Researcher: What is the target?

Modeller: It is a major tail protein, or possibly a single domain of one, and its partner here is a 66-residue minibinder.

Researcher: These are the sequences.

Target: MSKAKIGLSQFQYATVEDEKTNSEIFKIPGMRSAKLDITNELETIYADDGPYLVIPAGITELKLELGLVDLPTIDKQQMLGVTVESGIERYTKTIKVPDVAVMFRALMDDNKYCYVGLAKGKFNLPGMDLKTKEDKIEVAEDSITGNFVARGEEEDMLFIGREDNKDFKLDAFTKMVFNGEPSPKV

Starting binder: GKTITFYYKKPLSEGLDIKKTLKEVKDESKGYDRVRLVFKFQNEDNPDFEFTQTLLFPNEILDLIN

Here is the predicted structure of the unmutated complex.
């Protein structure tokens, strides 16, 4: 039996250390699924009891539900803030979930790929995606959901880089997603 | 509120003509105070990737579009 082509790959993350500094970039192989949800709000403002004014209110929600074939203990520690002692994953009442920047590649159409980058967010711990649908509980095993926010003075949230754009460079895209420059050269 | 869902097979970065879409939904949205437009991108070449973009706004915005 041939395996189905998986149009998702190259999941990468780094912890966000400050506005312009990340950890090194880590990779997790074996993307199973990705659901990217973007919400924008539009608003009307009243001016001097007169005409209405429409203001686009950028992105108000940015979520990524990420399915991985396997989520290794080291990545649970680094990406989700899980405490690890002697190879034992400890899930305590209070866990400090780090901010992460992430990117991955998704097949768009006709063998052309689009790179997706999310600037800063936190993933829920495994098993926190329980959902109730019409008196049933739906459990998304090995799935984690991240909520992403603006990063830096530019308020970056989402980056999209199509391979077929003539100016696209993966190295430049990667630098943008992980906040431009690596840690200071010193 | 009113929810209207659109299904597309276009790439992520092709872009939506938001102004045209707002004009198209005006009649269907009549009588509701808020409107939620849900754009689902369905890519038969990549069934494991789902992309959804939602626009949420008060209905009165539809009266301001030229």
């Amino acid at each position: 039996m041939s395996k189905a082509k998986i149009g998702l790959s190259q999941f990468q993350y780094a912890t966000v250390e400050d506005e312009k500094t990340n950890s090194e970039i880590f990779k997790i192989p074996g993307m199973r699924s990705a659901k990217l949800d973007i919400t924008n709000e539009l608003e009307t403002i009243y001016a001097d009891d007169g005409p209405y004014l429409v203001i686009p209110a950028g992105i108000t929600e940015l979520k990524l539900e990420l399915g991985l074939v396997d989520l290794p203990t080291i990545d649970k520690q680094q990406m989700l803030g899980v405490t690890v002692e002697s190879g034992i994953e400890r899930y305590t009442k209070t866990i400090k979930v780090p901010d992460v920047a992430v990117m991955f590649r998704a097949l768009m159409d006709d063998n052309k790929y689009c790179y997706v980058g999310l600037a800063k967010g936190k993933f829920n711990l495994p098993g926190m995606d329980l959902k109730t649908k019409e008196d049933k509980i739906e459990v998304a095993e090995d799935s984690i959901t991240g909520n992403f926010v603006a990063r830096g003075e530019e308020e970056d949230m989402l980056f999209i880089g199509r391979e077929d754009n003539k100016d696209f460079k993966l190295d430049a895209f990667t630098k943008m997603v992980f906040n431009g420059e690596p840690s200071p050269k010193v | 509120g009113k929810t209207i869902t659109f299904y597309y097979k276009k790439p992520l970065s092709e872009g939506l003509d938001i102004k045209k879409t707002l004009k198209e939904v005006k009649d269907e949205s009549k009588g509701y105070d808020r409107v939620r437009l849900v754009f689902k991108f369905q890519n038969e070449d990549n069934p494991d990737f789902e992309f959804t973009q939602t626009l949420l706004f008060p209905n009165e915005i539809l009266d301001l579009i030229n």

Where is the site?

Modeller: It runs along the target strand from R32 to L42 and takes in neighboring loops. The binder's third strand pairs with it through backbone hydrogen bonds, binder loops approach target G7, L107 and M108, and the binder's second helix lies near target T44, Y52 and V54. All structures and outcomes here are computed, and none has been measured. Each candidate is compared with the reference, the best design up to that point.

Researcher: What happens with T54Q+F57H in the binder?

Modeller: The pair is strongly disfavored by the calculation. In the reference, binder T54 shares backbone hydrogen bonds with target I38 and N40 and rests against T39, while binder F57 lies on target L42. The candidate has no reliable binding pose. Losing threonine's preference for strands or phenylalanine's hydrophobic contact could be responsible, but the two cannot be separated.

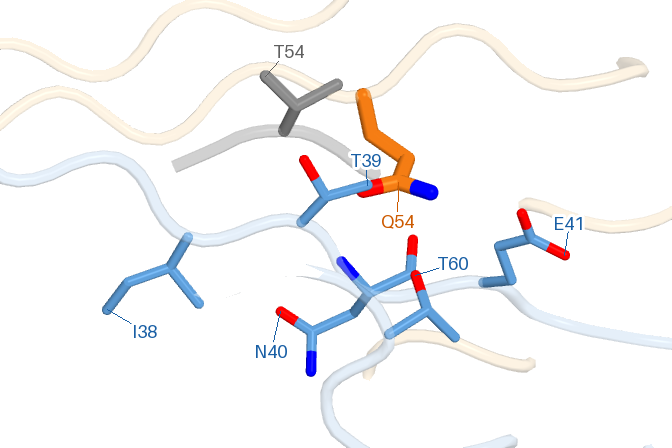
T54Q overlaid on the earlier pose near target I38, T39, N40 and E41, with the old side chain gray, the new one orange and target residues blue. These views use one predicted model apiece and draw its polar contacts as dashes; a bond that most other predictions lack is treated as absent in the text.

Researcher: How does L56N+L62F fare?

Modeller: It is predicted to bind better and becomes the reference. Binder position 56, in the third strand, keeps its backbone pairing with target N40 and L42, and asparagine adds a hydrogen bond to target E41. An amide plausibly suits that acidic neighbor better than leucine does. Position 62, in the second helix, has no lasting target contact either way. Binder L12 and S13 also gain backbone hydrogen bonds to target D109. Neither substitution can take sole credit.

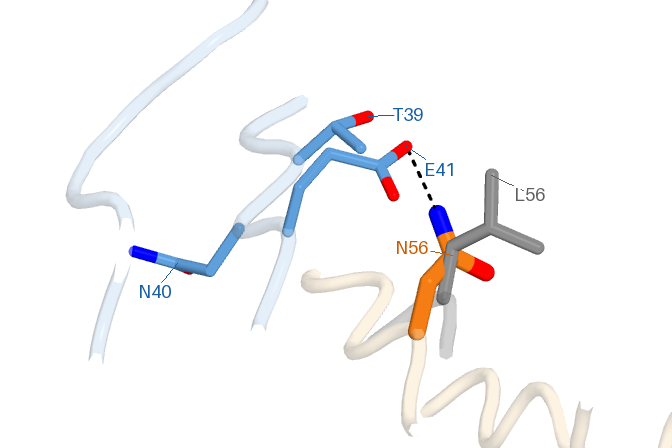
L56N beside target T39, N40 and E41.

Researcher: What about R34K+D48S+E50S?

Modeller: These are expected to reduce affinity. Binder R34 forms salt bridges with target E41 and E43, whereas lysine, despite the same charge, makes no stable contact. Serines at binder 48 and 50 preserve the backbone pairing but give up, respectively, a salt bridge to target K5 and packing against target K35. Binder K10 gains a salt bridge to target D109, while binder L12 and S13 release it. The lost charged contacts may together explain the decline.

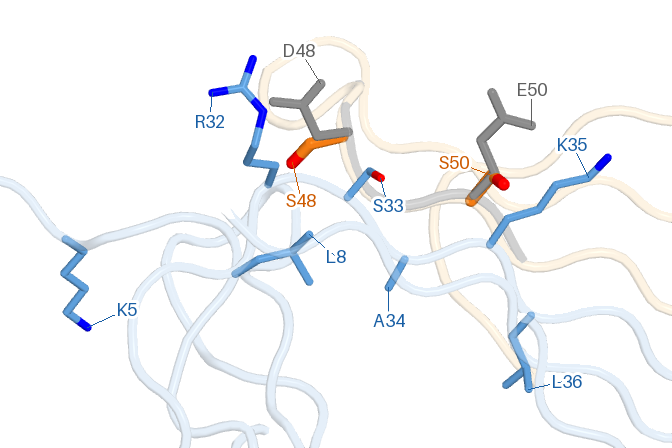
D48S and E50S near target K5, A34, K35 and L36.

Researcher: And L12Y+T52Y+E60W?

Modeller: The combination is predicted to be neutral, so the reference stands. Binder Y12 stays on target M108 and reaches C114 and R162, but drops the backbone bond to D109. Binder Y52 keeps the strand pairing and adds packing on target K35 and D37. Binder W60 loses the glutamate's hydrogen bond to target Y46. Gains and losses may cancel.

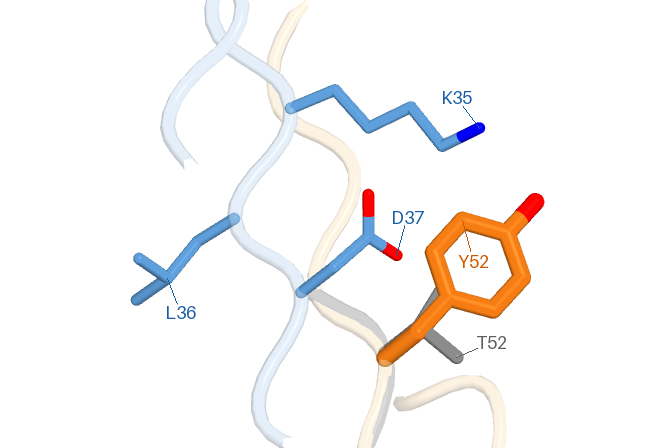
T52Y alongside target K35, L36 and D37.

Researcher: What does N43K+E60L do?

Modeller: The predicted effect is strongly negative, and no dependable pose emerges. Binder N43, in a loop, hydrogen-bonds to the backbone of target L107 and M108, an arrangement that a long, charged lysine may struggle to copy. Leucine at binder 60 cannot hydrogen-bond to target Y46. That bond is also lost in the neutral candidate containing E60W, which casts suspicion on N43K without isolating it.

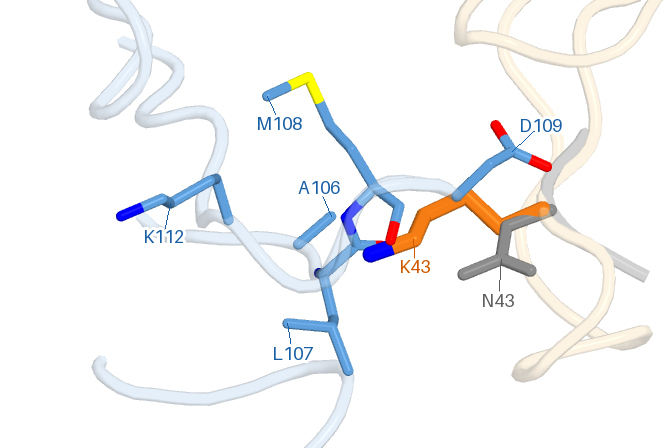
N43K overlaid on the earlier pose near target L107, M108 and D109.

Researcher: How about the loop substitutions L12V+E44I?

Modeller: They are predicted to bind worse. Binder L12 packs against target M108 and bonds to D109 through its backbone, and valine keeps neither contact. Binder E44 only grazes target D109, and isoleucine has no consistent partner. Binder S13 and N43 also lose contacts in this region, suggesting that its hold on the target loop loosens as a whole.

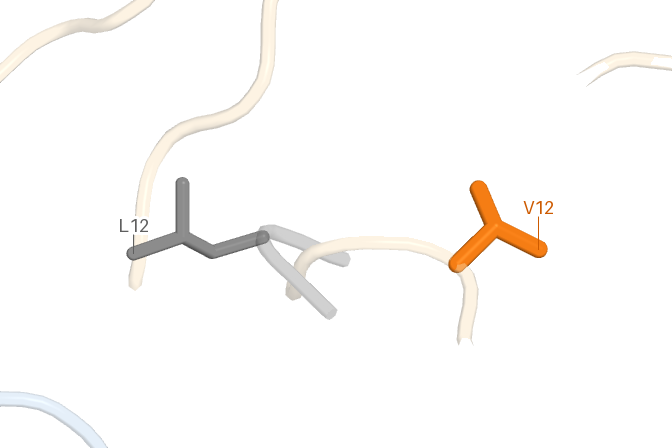
L12V, with the old binder overlaid on the new pose and no target residue near enough to be drawn.

Researcher: What is the result for P11R+F49D+T54I?

Modeller: This candidate is predicted to be highly deleterious and has no trustworthy pose. Binder P11 only brushes target D109, and binder T54 belongs to the paired strand. Binder F49 sits among target L8, A34, L36, F104 and A106. Putting a charge in that hydrophobic pocket is the likeliest problem, although this candidate cannot apportion the blame.

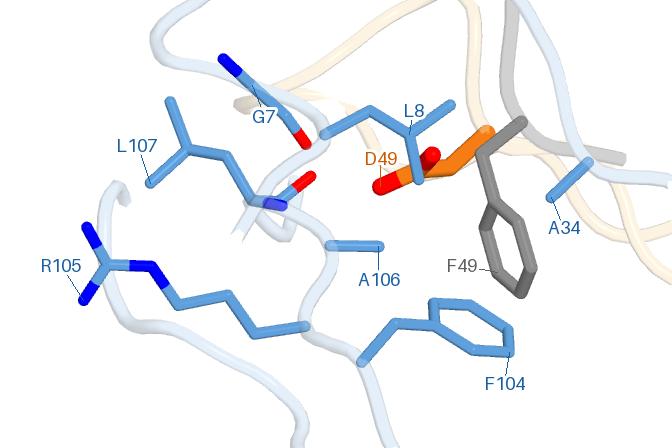
F49D overlaid on the earlier pose among target L8, A34, F104 and A106.

Researcher: And L64M, in the second helix?

Modeller: Predicted binding is essentially unchanged, and leucine stays. Binder L64 touches target Y52 and V54, while methionine retains only V54. This spot appears to accept either hydrophobic side chain.

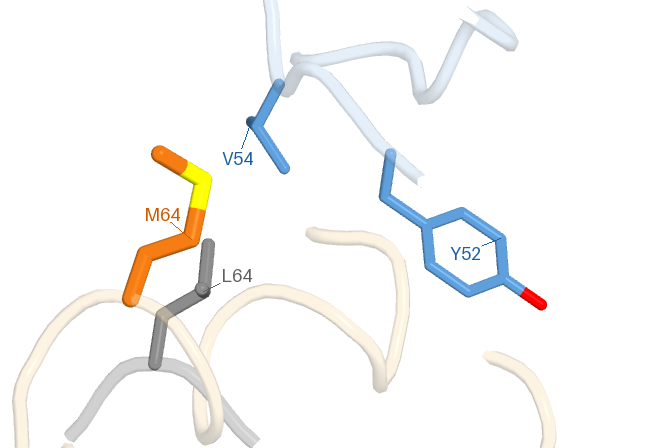
L64M near target Y52 and V54.

Researcher: What comes of I65V?

Modeller: It is favored by the calculation and joins the reference. Near the binder's C-terminus, isoleucine has no persistent target contact, and the smaller valine just skims target V54. Binder P11 gains packing on target D109, but binder N46 loses its hydrogen bonds to target G7 and L107, and binder N56 loses its bond to target E41. These contacts do not readily explain the gain.

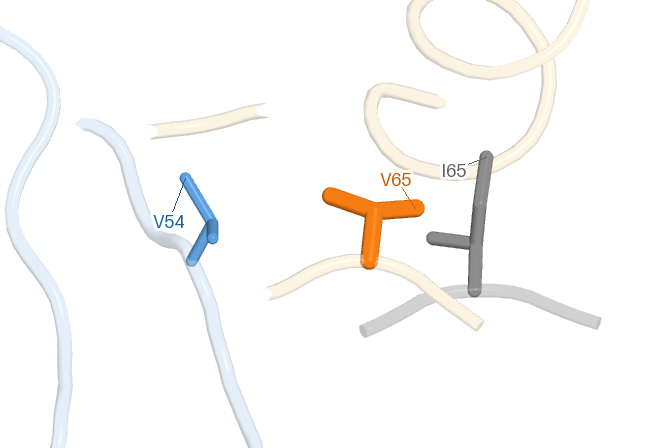
I65V near target V54.

Researcher: How does N46Y compare?

Modeller: The calculation shows no clear preference, so it is not retained here. Binder N46, in a loop, now only rests on target G7. Tyrosine spreads across target I6, G7 and L107, but binder S13 loses contact with target M108, and binder D48 loses its salt bridge to target K5. The ring seems to fit without a net benefit.

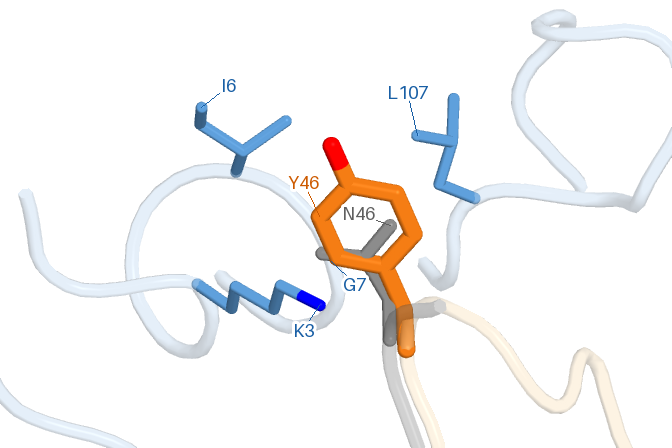
N46Y beside target I6, G7 and L107.

Researcher: What about G15E?

Modeller: It is predicted to be neutral and is left out. Binder G15, another loop residue, has no regular target contact, and glutamate makes only a glancing one with target R162. The charges are complementary, but no salt bridge forms, which may be why little changes.

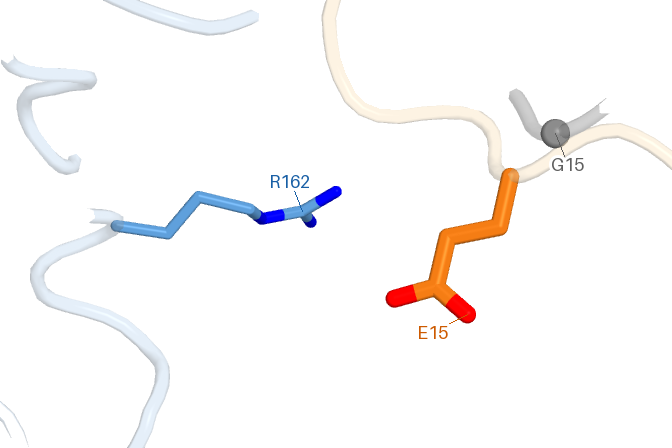
G15E near target R162.

Researcher: And N43L+N46D?

Modeller: That pair is expected to reduce affinity sharply, with no credible pose. Leucine at binder 43 cannot make the side-chain hydrogen bonds that asparagine offers the backbone of target L107 and M108. Aspartate at binder 46 brings a charge beside target G7. Both candidates that replace N43 lose their pose, suggesting that it matters, although each carries another substitution.

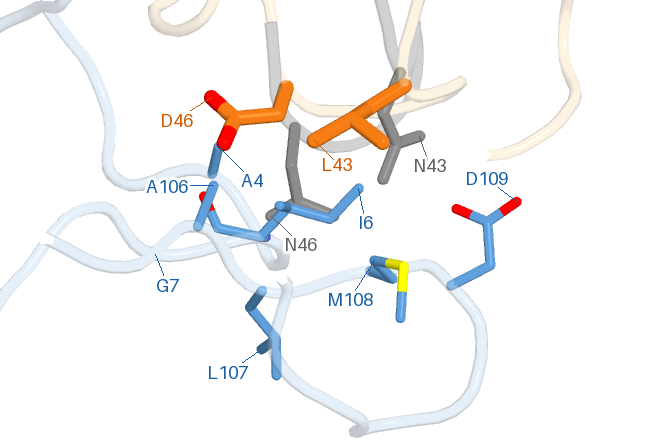
N43L and N46D near target G7, L107, M108 and D109.

Researcher: What does L12Y do on its own?

Modeller: It is predicted to bind much worse. Tyrosine keeps leucine's contacts with target M108 and D109, but binder P11 loses its packing on target D109, and binder S13 loses target M108 and R162. The larger ring may displace its neighbors. L12Y is also part of a neutral combination on the earlier reference, so its effect seems to depend on the surrounding sequence.

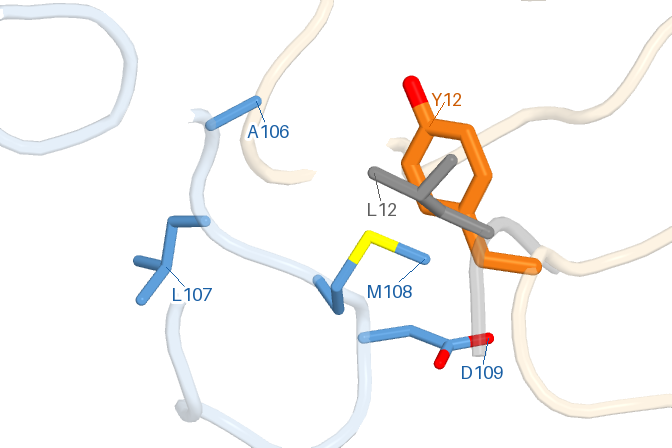
L12Y beside target L107, M108 and D109.

Researcher: How does L12K+N46W+F51L turn out?

Modeller: The calculation heavily disfavors it, and the pose is uncertain. Lysine puts a charge where binder L12 meets target M108, and tryptophan adds bulk where binder N46 meets target G7. Leucine shrinks binder F51, a strand residue lying on target L36 and I38. Any of these could contribute.

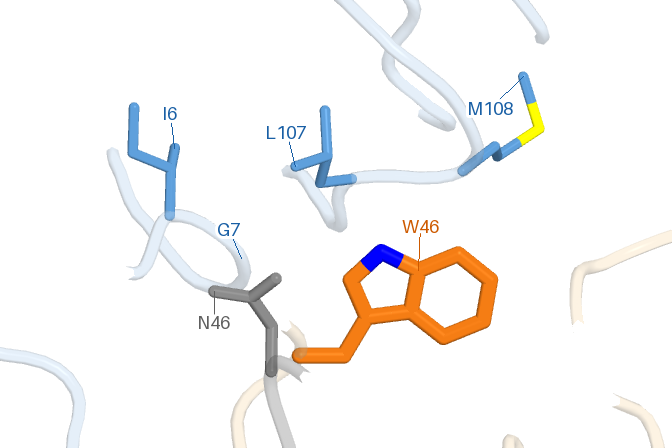
N46W near target I6, G7, L107 and M108.

Researcher: And S29A+N46Y+F51L?

Modeller: This set is expected to enhance affinity and becomes the reference. Binder position 29, in the first helix, has no sustained target contact before or after. Binder Y46 adds target L107 to the G7 contact, and binder L51 still covers target L36 and I38. The pose shifts, bringing binder L22 onto target I45, while binder I61 leaves target V54. The smaller leucine may let the binder settle differently, and alanine may stabilize the helix. Since N46Y alone is neutral, the gain probably involves the others, but neither is isolated. F51L is evidently tolerable in this setting.

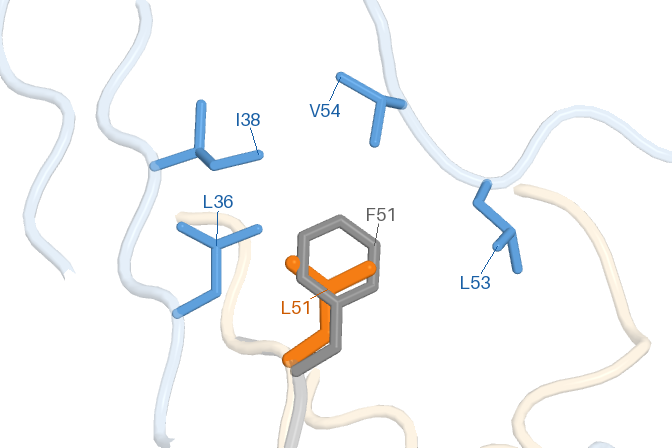
F51L near target L36, I38, L53 and V54.

Researcher: What is the effect of D17E?

Modeller: The predicted effect is large and negative. Neither acid at this binder loop position holds a target contact. Yet the pose moves: binder L12 and S13 lose their hold on target M108 and D109, while binder Y46 and D48 gain contacts near the target's N-terminus. Aspartate might help shape the loop leading into the first helix, but direct contacts offer no explanation.

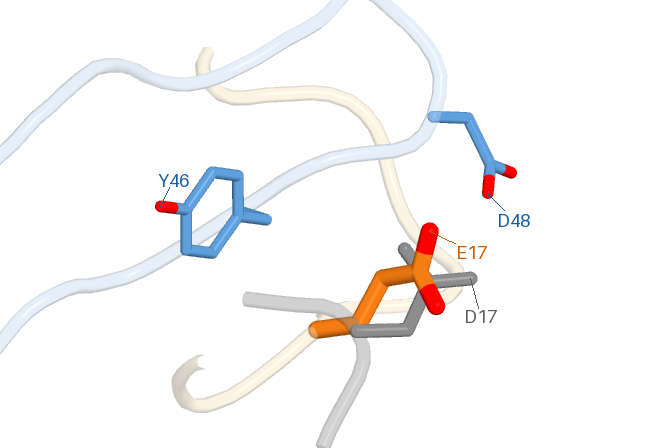
D17E near the target's own Y46 and D48.

Researcher: And F49D by itself?

Modeller: It is predicted to be severely deleterious, leaving no convincing pose. In the reference, binder F49 nestles against target A34, L36, F104 and A106. Aspartate would leave that pocket underfilled and bury a charge without a partner. Here the substitution is isolated, and it could account for the result with P11R+F49D+T54I as well.

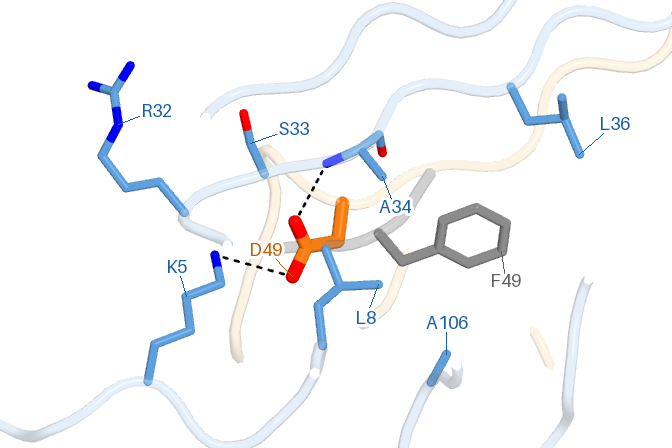
F49D overlaid on the earlier pose near target L8, A34, L36 and A106.

Researcher: Which design is best overall?

Modeller: The one carrying S29A+N46Y+F51L+L56N+L62F+I65V. It is predicted to bind far better than the starting binder, and its interface is modelled with confidence.

Final binder: GKTITFYYKKPLSEGLDIKKTLKEVKDEAKGYDRVRLVFKFQNEDYPDFELTQTLNFPNEIFDLVN

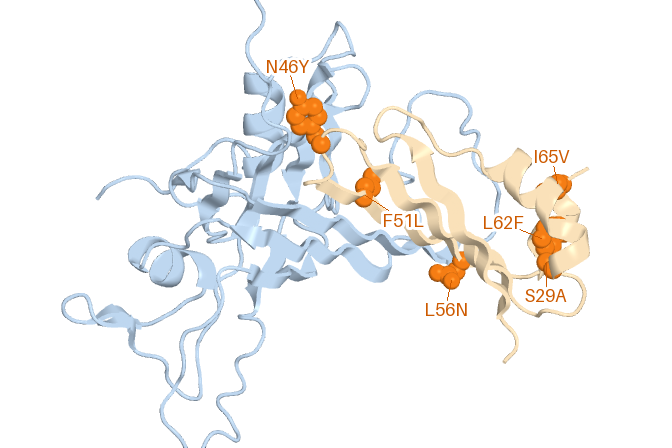
The final complex, with the target pale blue, the binder pale orange and side chains that differ from the start as orange spheres.

Researcher: What does this target want from a binder?

Modeller: The predictions favor a strand, binder 48 to 56, whose backbone pairs with target A34, L36, I38, N40 and L42. Along it they favor phenylalanine at 49 for the hydrophobic pocket, and nonpolar side chains at 51 and 57 against target L36, I38 and L42. The best design keeps threonine at 54 and places asparagine at 56 beside target E41. Binder R34 and E50 supply salt bridges to target E41 and K35.

At the target loop from L107 to D109, the predictions favor leucine at binder 12 and asparagine at 43, with room for tyrosine at 46. Binder L22, I61 and L64 add hydrophobic packing around target T44 and I45.

The calculations argue most clearly against aspartate at binder 49 and against L12Y or D17E alone. Replacing N43 or T54, or stripping the charged contacts, also looks unfavorable, though only combinations support this. Extra contacts do not guarantee better predicted binding, and even conservative substitutions with little or no target contact can move it in either direction.